# Mutating a nanobody against a nucleotidyltransferase domain-containing protein

The target is a nucleotidyltransferase domain-containing protein from an Anaerolineae bacterium.

Target sequence: MADSTPIAMLPLTEELLKEIRKRVVNAFAPERVILFGSYAESRPTADSDLDLLVVTERPVSREERLQRMQGLFRDMPLPIQVITISRQEFEETRDVIGGIAYPAAKYGRVIYEKPF

Starting nanobody, numbered sequentially along the chain: QVQLQESGGGTVQPGGSLKLSCSAAPEPGYSVYAMGWFRQAPGQEREFVAGILFDGDKTYYADSVKGRFTISRDNAMNAVYLQMNSVKAEDTAVYYCAALLERGGVVQGRDLYYWGQGTQVTVSS

Predicted complex (target, then binder):
């Protein structure tokens, strides 16, 4: 046993990504979903969460986010963190160092965009 | 990164029907994320008509065409269709097929539409 075979934390397969996209889109009806953080930068560890920025037309309250998140990813093979922001907050903070949208806007990968 | 081929344009009487088709030929490694139709009448800006996601069943319509136009797709052919019923004089325009692509689950943004050459639809008595 020169090493343990880790659970496949590394391959964020296209199939898994599309399933995550489908659930988030159904739960939040977003304008955009952006993968960011260590998975987007190809540096995940076994302890890394999958980080999603969910951009909605109007603000989503913390209570509403928790309700929509309930059970949404229970069967997923990794922890998934969701941050919601409005379109206005995204545009206001995307170019501001330290702004909530800055990491996703600069280093993220768009996995959903409302096409029309 | 994708070639689009429209067909089906022509002249139709008010109240009549016409079906537009568009097929996409993306370069290897890319797939179609969404396709749709825009139109442009002389002296006007290009406006959205209808669109459809290729992963799932979500469709989109401009208010001006709801109930009269139906969009559909054929994923095997990488094709989208616009069934135009109950056409009106104001539907006269050049109709452009539009596509968005994805690769590996990562989508291109809306400002990266690929466009066809356009097909003329003329509604006249």
């Amino acid at each position: 046993m020169a090493d343990s075979t880790p659970i496949a934390m590394l391959p964020l397969t296209e199939e898994l990504l599309k399933e995550i996209r489908k659930r988030v889109v159904n739960a939040f009806a977003p304008e955009r979903v952006i993968l960011f953080g260590s998975y987007a930068e190809s540096r995940p560890t076994a302890d890394s969460d999958l980080d999603l920025l969910v951009v909605t037309e109007r603000p989503v309250s913390r209570e509403e986010r928790l309700q929509r998140m309930q059970g949404l990813f229970r069967d997923m093979p990794l922890p998934i963190q969701v941050i919601t922001i409005s379109r206005q907050e995204f545009e206001e903070t995307r170019d501001v160092i330290g702004g909530i949208a800055y990491p996703a806007a600069k280093y993220g990968r768009v996995i959903y965009e409302k096409p029309f | 990164q994708v070639q689009l081929q429209e067909s089906g344009g022509g002249t139709v009487q008010p109240g009549g029907s016409l079906k537009l088709s568009c097929s996409a030929a993306p370069e290897p490694g890319y797939s179609v994320y969404a396709m749709g139709w825009f139109r442009q009448a002389p002296g006007q800006e290009r406006e959205f008509v209808a669109g459809i996601l290729f992963d799932g069943d979500k469709t989109y319509y401009a208010d001006s065409v709801k109930g009269r136009f139906t969009i559909s797709r054929d994923n095997a052919m990488n094709a989208v269709y616009l069934q135009m019923n109950s056409v009106k004089a104001e539907d006269t325009a050049v109709y452009y097929c539009a596509a968005l692509l994805e690769r590996g689950g990562v989508v291109q943004g809306r400002d990266l539409y690929y466009w066809g050459q356009g097909t003329q639809v003329t509604v006249s008595s």

All structures here are computed models, and all binding outcomes are predictions drawn from them, not measurements.

## Step 1: Y33->F, G51->D and D55->P

The nanobody's Y33, in CDR1, packs on target R21 and hydrogen-bonds to the backbone of target E113. In CDR2, G51 grazes target F116, and D55 forms a salt bridge with R21. Predicted binding is far weaker with these mutations, and no reliable pose emerges. A charge beside the F116 ring or a proline constraining CDR2 could be responsible.

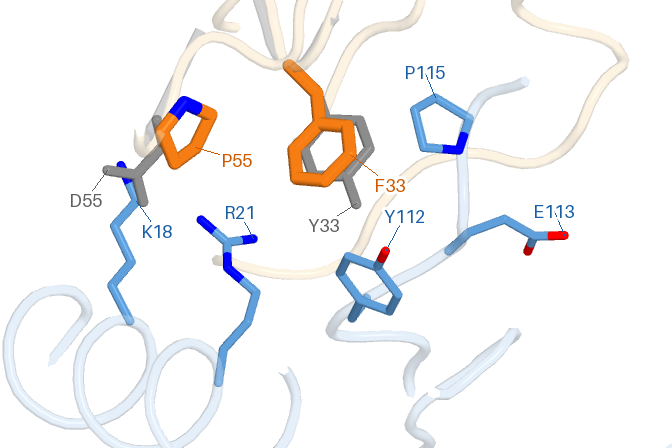
Y33->F and D55->P overlaid on the earlier pose near target R21 and E113, with old side chains gray, new ones orange and target residues blue. Throughout, dashed lines are the polar contacts of just the one model drawn; the description keeps to bonds found in a majority of the models.

## Step 2: A34->Q and G104->A

A34 in CDR1 rests against target P115 and F116, while G104 in CDR3 brushes target E14 and L17. The variant comes out far behind in the prediction. It cannot be placed confidently, perhaps because glutamine is too long and polar for the space alanine fills.

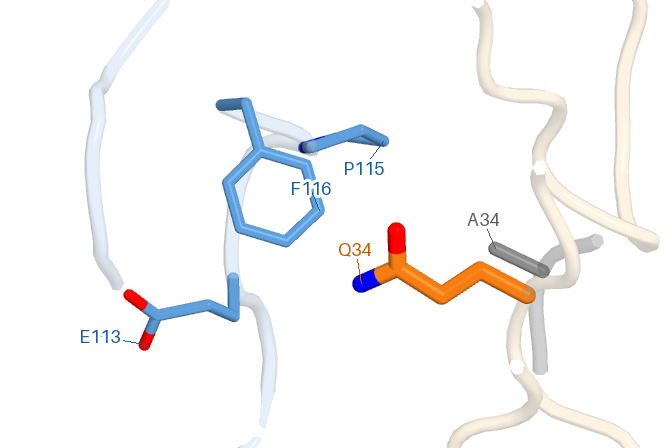
A34->Q beside target E113, P115 and F116.

## Step 3: G51->W, D55->W and R110->Q

Alongside G51 and D55, this step changes R110 in CDR3, which lies along the target's tail, E113 to F116. Predicted binding is again much weaker, with no dependable pose. The tryptophans may crowd the interface, and glutamine lacks arginine's reach and charge.

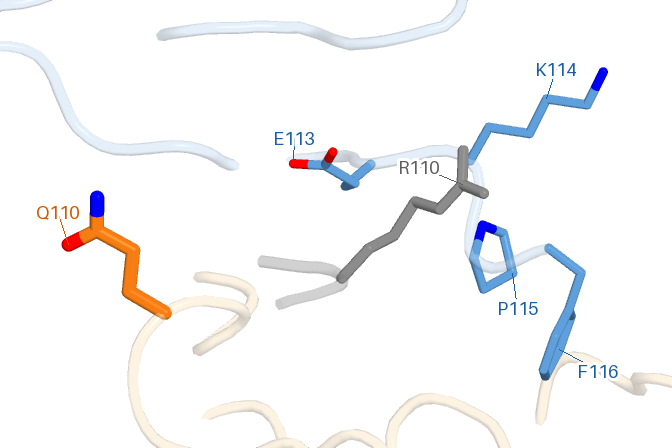
R110->Q overlaid on the earlier pose beside target E113 to F116.

## Step 4: D55->A and Y113->Q

D55 pairs with target R21, and the nanobody's Y113, in CDR3, packs on target F116 and hydrogen-bonds to the P115 backbone. This pair comes out behind in the prediction. Alanine only skims R21, and glutamine keeps the F116 contact without the hydrogen bond. Losing both polar interactions with nothing in return probably explains the decline.

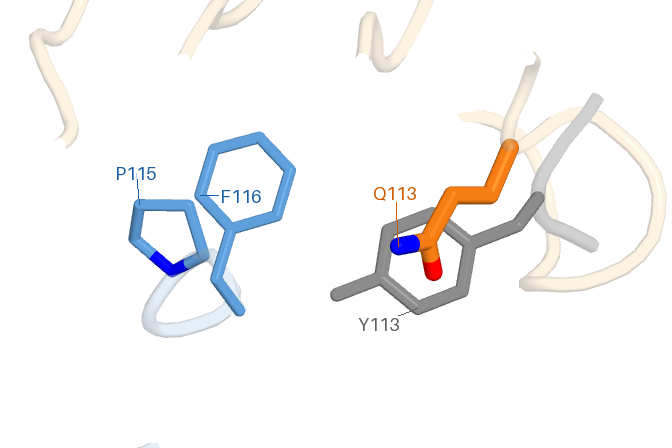
Y113->Q beside target P115 and F116.

## Step 5: Y60->I and E102->D

Y60 in CDR2 covers target K114, P115 and F116, and E102 in CDR3 forms salt bridges with K18 and R21 on a target helix. Shortening both makes predicted binding far weaker and leaves the pose uncertain. Isoleucine lacks a flat ring to lay against the tail, and aspartate may not reach both positive charges.

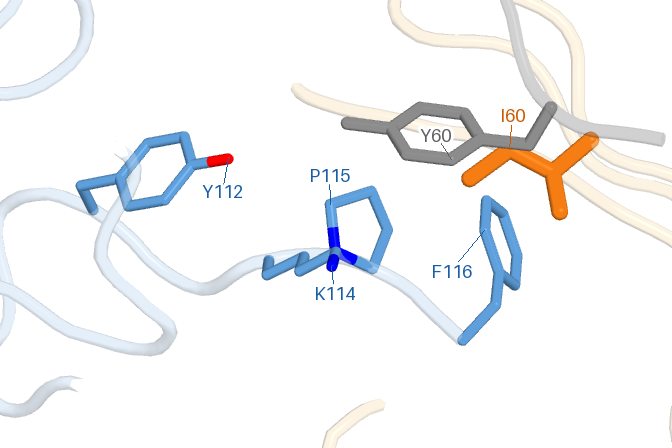
Y60->I near target Y112, K114, P115 and F116.

## Step 6: G104->R and V107->I

G104 lies at the edge of target E14 and L17. V107, also in CDR3, packs on target I111 and shares a backbone hydrogen bond with target V110. The prediction puts this variant far behind. Arginine gains no firm contact, while isoleucine keeps the hydrogen bond but shifts its packing to target V110, Y112 and E113. The loop may need glycine's flexibility, or the larger branched residue may sit poorly on the strand.

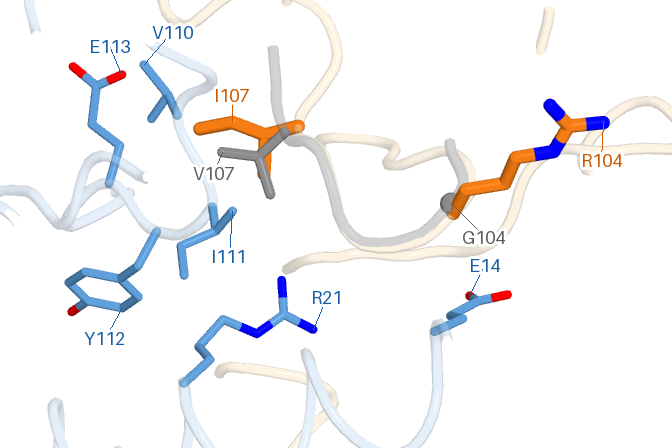
V107->I and G104->R near target E14, R21 and V110 to E113.

## Step 7: G51->T, G104->W and R110->K

The two glycines touch the target only lightly, whereas the nanobody's R110 runs along its tail. Predicted binding is much weaker. T51 now packs on target P115 and F116, and W104 on P6 and E14, but K110 sits near the like charge of target R32. The nanobody's A34 and Y60 lose F116, and L100 loses P115, suggesting that the new contacts come at the price of a dislodged tail.

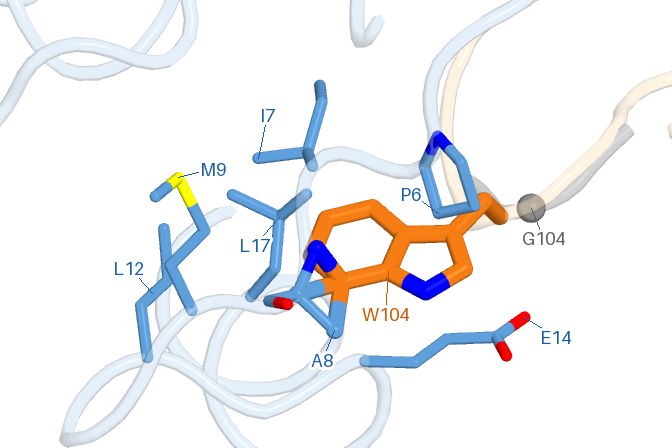
G104->W near target P6, I7, E14 and L17.

## Step 8: Y30->L and L100->V

Y30 in CDR1 has no lasting contact with the target, and L100 in CDR3 packs on target P115. The variant comes out ahead in the prediction and becomes the working design. Neither new residue touches the target steadily, so the contacts do not explain the gain.

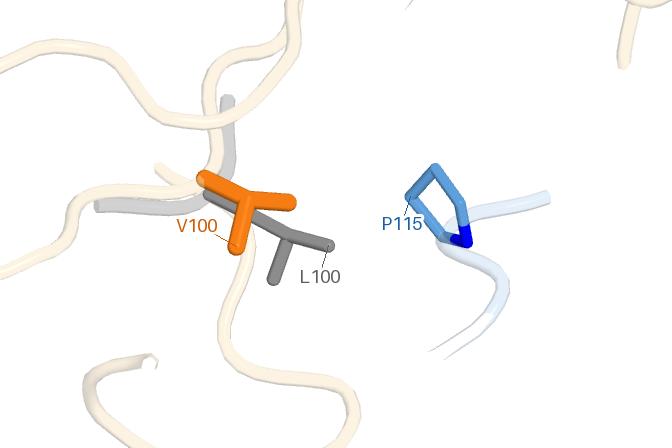
L100->V near target P115.

## Step 9: F54->M and G56->L

Neither F54 nor G56, both in CDR2, makes steady contact with the target. With both replaced, predicted binding is stronger, and the mutations join the working design. M54 stays clear, but L56 packs on target R21, K22 and Y112. The nanobody's L53 also reaches Y112, and A98 and V100 meet F116, although Y60 loses F116 and Y113 its hydrogen bond. Leucine plausibly helps by covering the Y112 ring and the nonpolar stems of arginine and lysine, but its effect is not isolated.

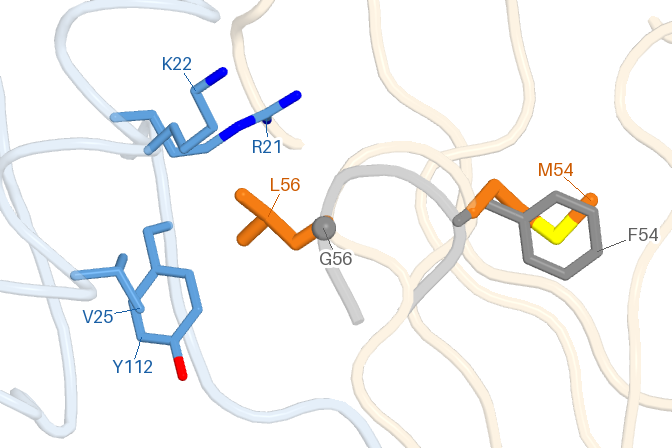
G56->L and F54->M near target R21, K22, V25 and Y112.

## Step 10: L56->V and A99->Y

L56 spans target R21, K22 and Y112, while A99 in CDR3 just reaches target F116. The result falls far behind the working design in the prediction. V56 packs only on target V25, Y99 finds no stable contact, and the nanobody's R110 loses a salt bridge with target E113, though D55 gains one with K18. Valine seems too short to span leucine's patch, and tyrosine may disturb CDR3.

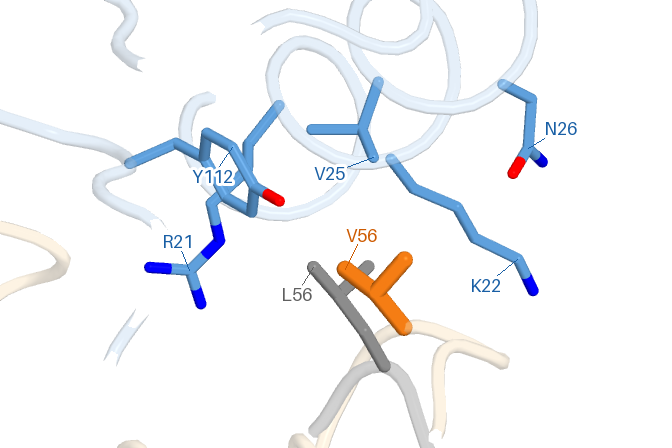
L56->V near target R21, K22, V25 and Y112.

## Step 11: G36->L, L56->P and K58->R

G36 in CDR1 grazes target F116. In CDR2, L56 covers its patch and K58 brushes target V25 and Y112. Predicted binding is weaker. L36 packs on P115 and F116 and R58 on V25, while P56 keeps R21 and K22 but lets go of Y112. The nanobody's A34 and A98 lose F116, and D55 trades its salt bridge for a backbone hydrogen bond. Added bulk at 36 may displace the target's terminal ring.

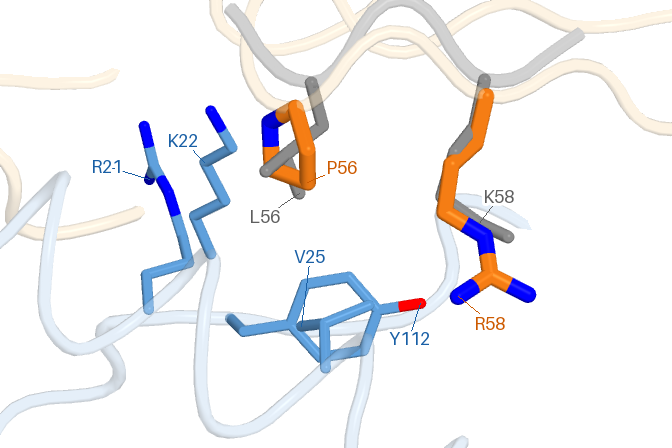
L56->P and K58->R near target R21, K22, V25 and Y112.

## Step 12: G36->Y, K58->N and Y60->L

G36 and K58 make only glancing contacts, and Y60 packs on target P115. This combination comes out far behind in the prediction. N58 hydrogen-bonds to target Y112 and L60 packs on P115 and F116, yet Y36 scarcely touches F116. The nanobody's A34 loses both tail residues and A98 loses F116, again suggesting that a side chain at 36 unseats the tail.

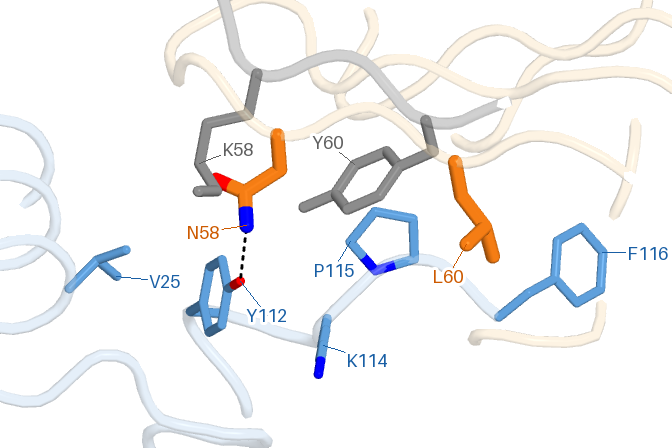
Y60->L and K58->N near target Y112, P115 and F116.

## Step 13: G36->I, D55->G and G105->P

G36 borders target F116, D55 pairs with target R21, and G105 in CDR3 skims the target's helix and strand. Predicted binding is far weaker. P105 packs on target E14 and L17 and makes a backbone hydrogen bond to R21, but G55 loses contact and I36 only brushes the tail. F116 slips from the nanobody's A34, A98 and V100, consistent with crowding at 36.

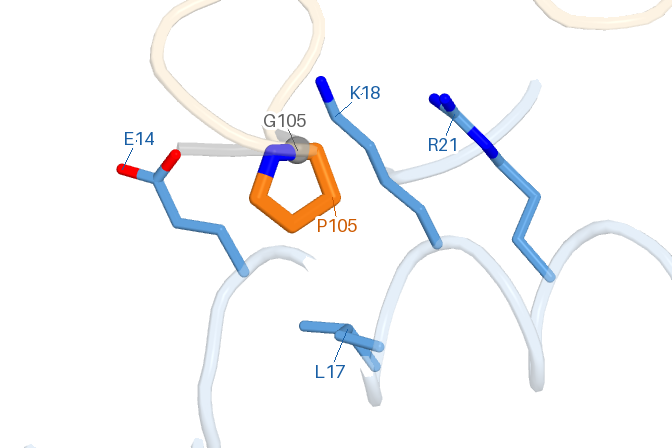
G105->P near target E14, L17, K18 and R21.

## Step 14: Y33->E, V106->E and Y113->P

The nanobody's Y33 contacts target R21 and the E113 backbone, V106 in CDR3 packs on target R109, and Y113 on target F116. The prediction places the variant far behind, without a trustworthy pose. Although the glutamates might complement the arginines, losing two aromatic rings and adding a proline to CDR3 probably costs more.

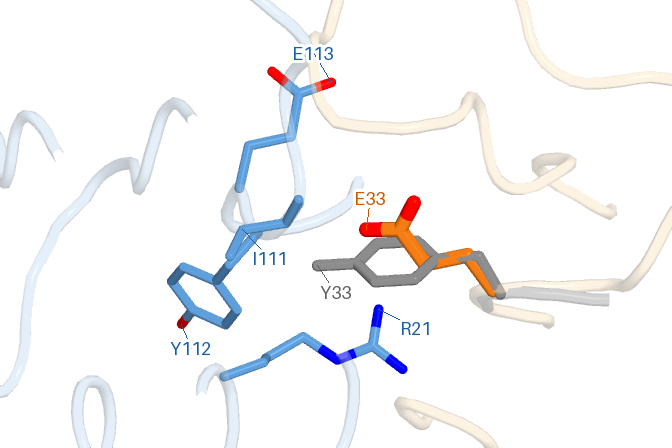
Y33->E overlaid on the earlier pose near target R21, Y112 and E113.

## Step 15: Y33->F, K58->G and Q108->S

Y33 packs on target R21 and hydrogen-bonds to the target's backbone, K58 lightly touches target V25 and Y112, and Q108 in CDR3 has no steady partner. Predicted binding is stronger, and all three mutations are kept. F33 gives up the hydrogen bond but packs on R21, Y112 and P115, while G58 and S108 make no lasting contact.

The nanobody's Y60 regains F116, R110 packs on P115, and Y113 recovers its hydrogen bond. In exchange, D55 loses its salt bridge, L53 loses Y112 and A98 loses F116. Broader ring packing may underlie the gain, though no mutation is isolated. Since Y33->F also features in step 1, its companions there are the likelier culprits.

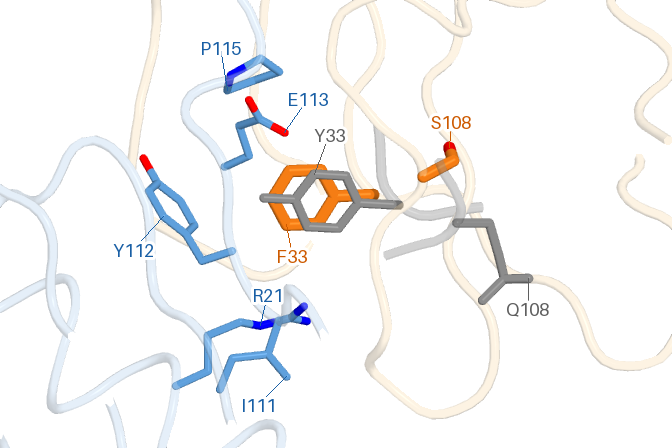
Y33->F and Q108->S near target R21, Y112, E113 and P115.

## The final design

The best design carries Y30->L, Y33->F, F54->M, G56->L, K58->G, L100->V and Q108->S. It comes out far ahead of the start in the prediction, with a confidently modelled interface.

Final sequence: QVQLQESGGGTVQPGGSLKLSCSAAPEPGLSVFAMGWFRQAPGQEREFVAGILMDLDGTYYADSVKGRFTISRDNAMNAVYLQMNSVKAEDTAVYYCAAVLERGGVVSGRDLYYWGQGTQVTVSS

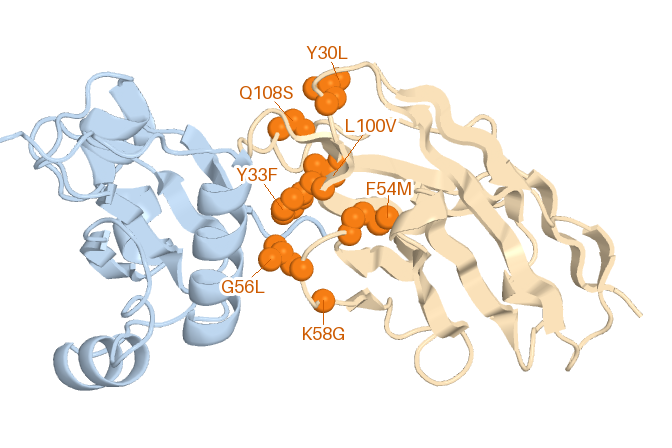
The whole final complex, with the target pale blue, the nanobody pale orange and side chains that differ from the start as orange spheres.

## What this target wants from a binder

The predictions favor a nonpolar, largely aromatic cradle for target P115 and F116. The nanobody builds it from A34, L53, Y60, Y113 and the framework residues F38 and F48, with R110 lying alongside. Around target R21 and Y112, the favored side chains are a ring at 33 and leucine at 56. CDR3 supplies a glutamate at 102 for target K18 and R21, and valines at 106 and 107 against the target's strand. The D55 salt bridge appears dispensable, although every variant replacing that aspartate falls behind in the prediction.

The predictions disfavor variants that fill the glycines at 36, 51 or 104, enlarge A34, shorten L56, or replace Y60, R110 or Y113. Because mutations always come in groups, these warnings remain inferences. Most consistently, the models favor leaving room for the target's tail, since new contacts tend not to pay when they disturb the packing around F116.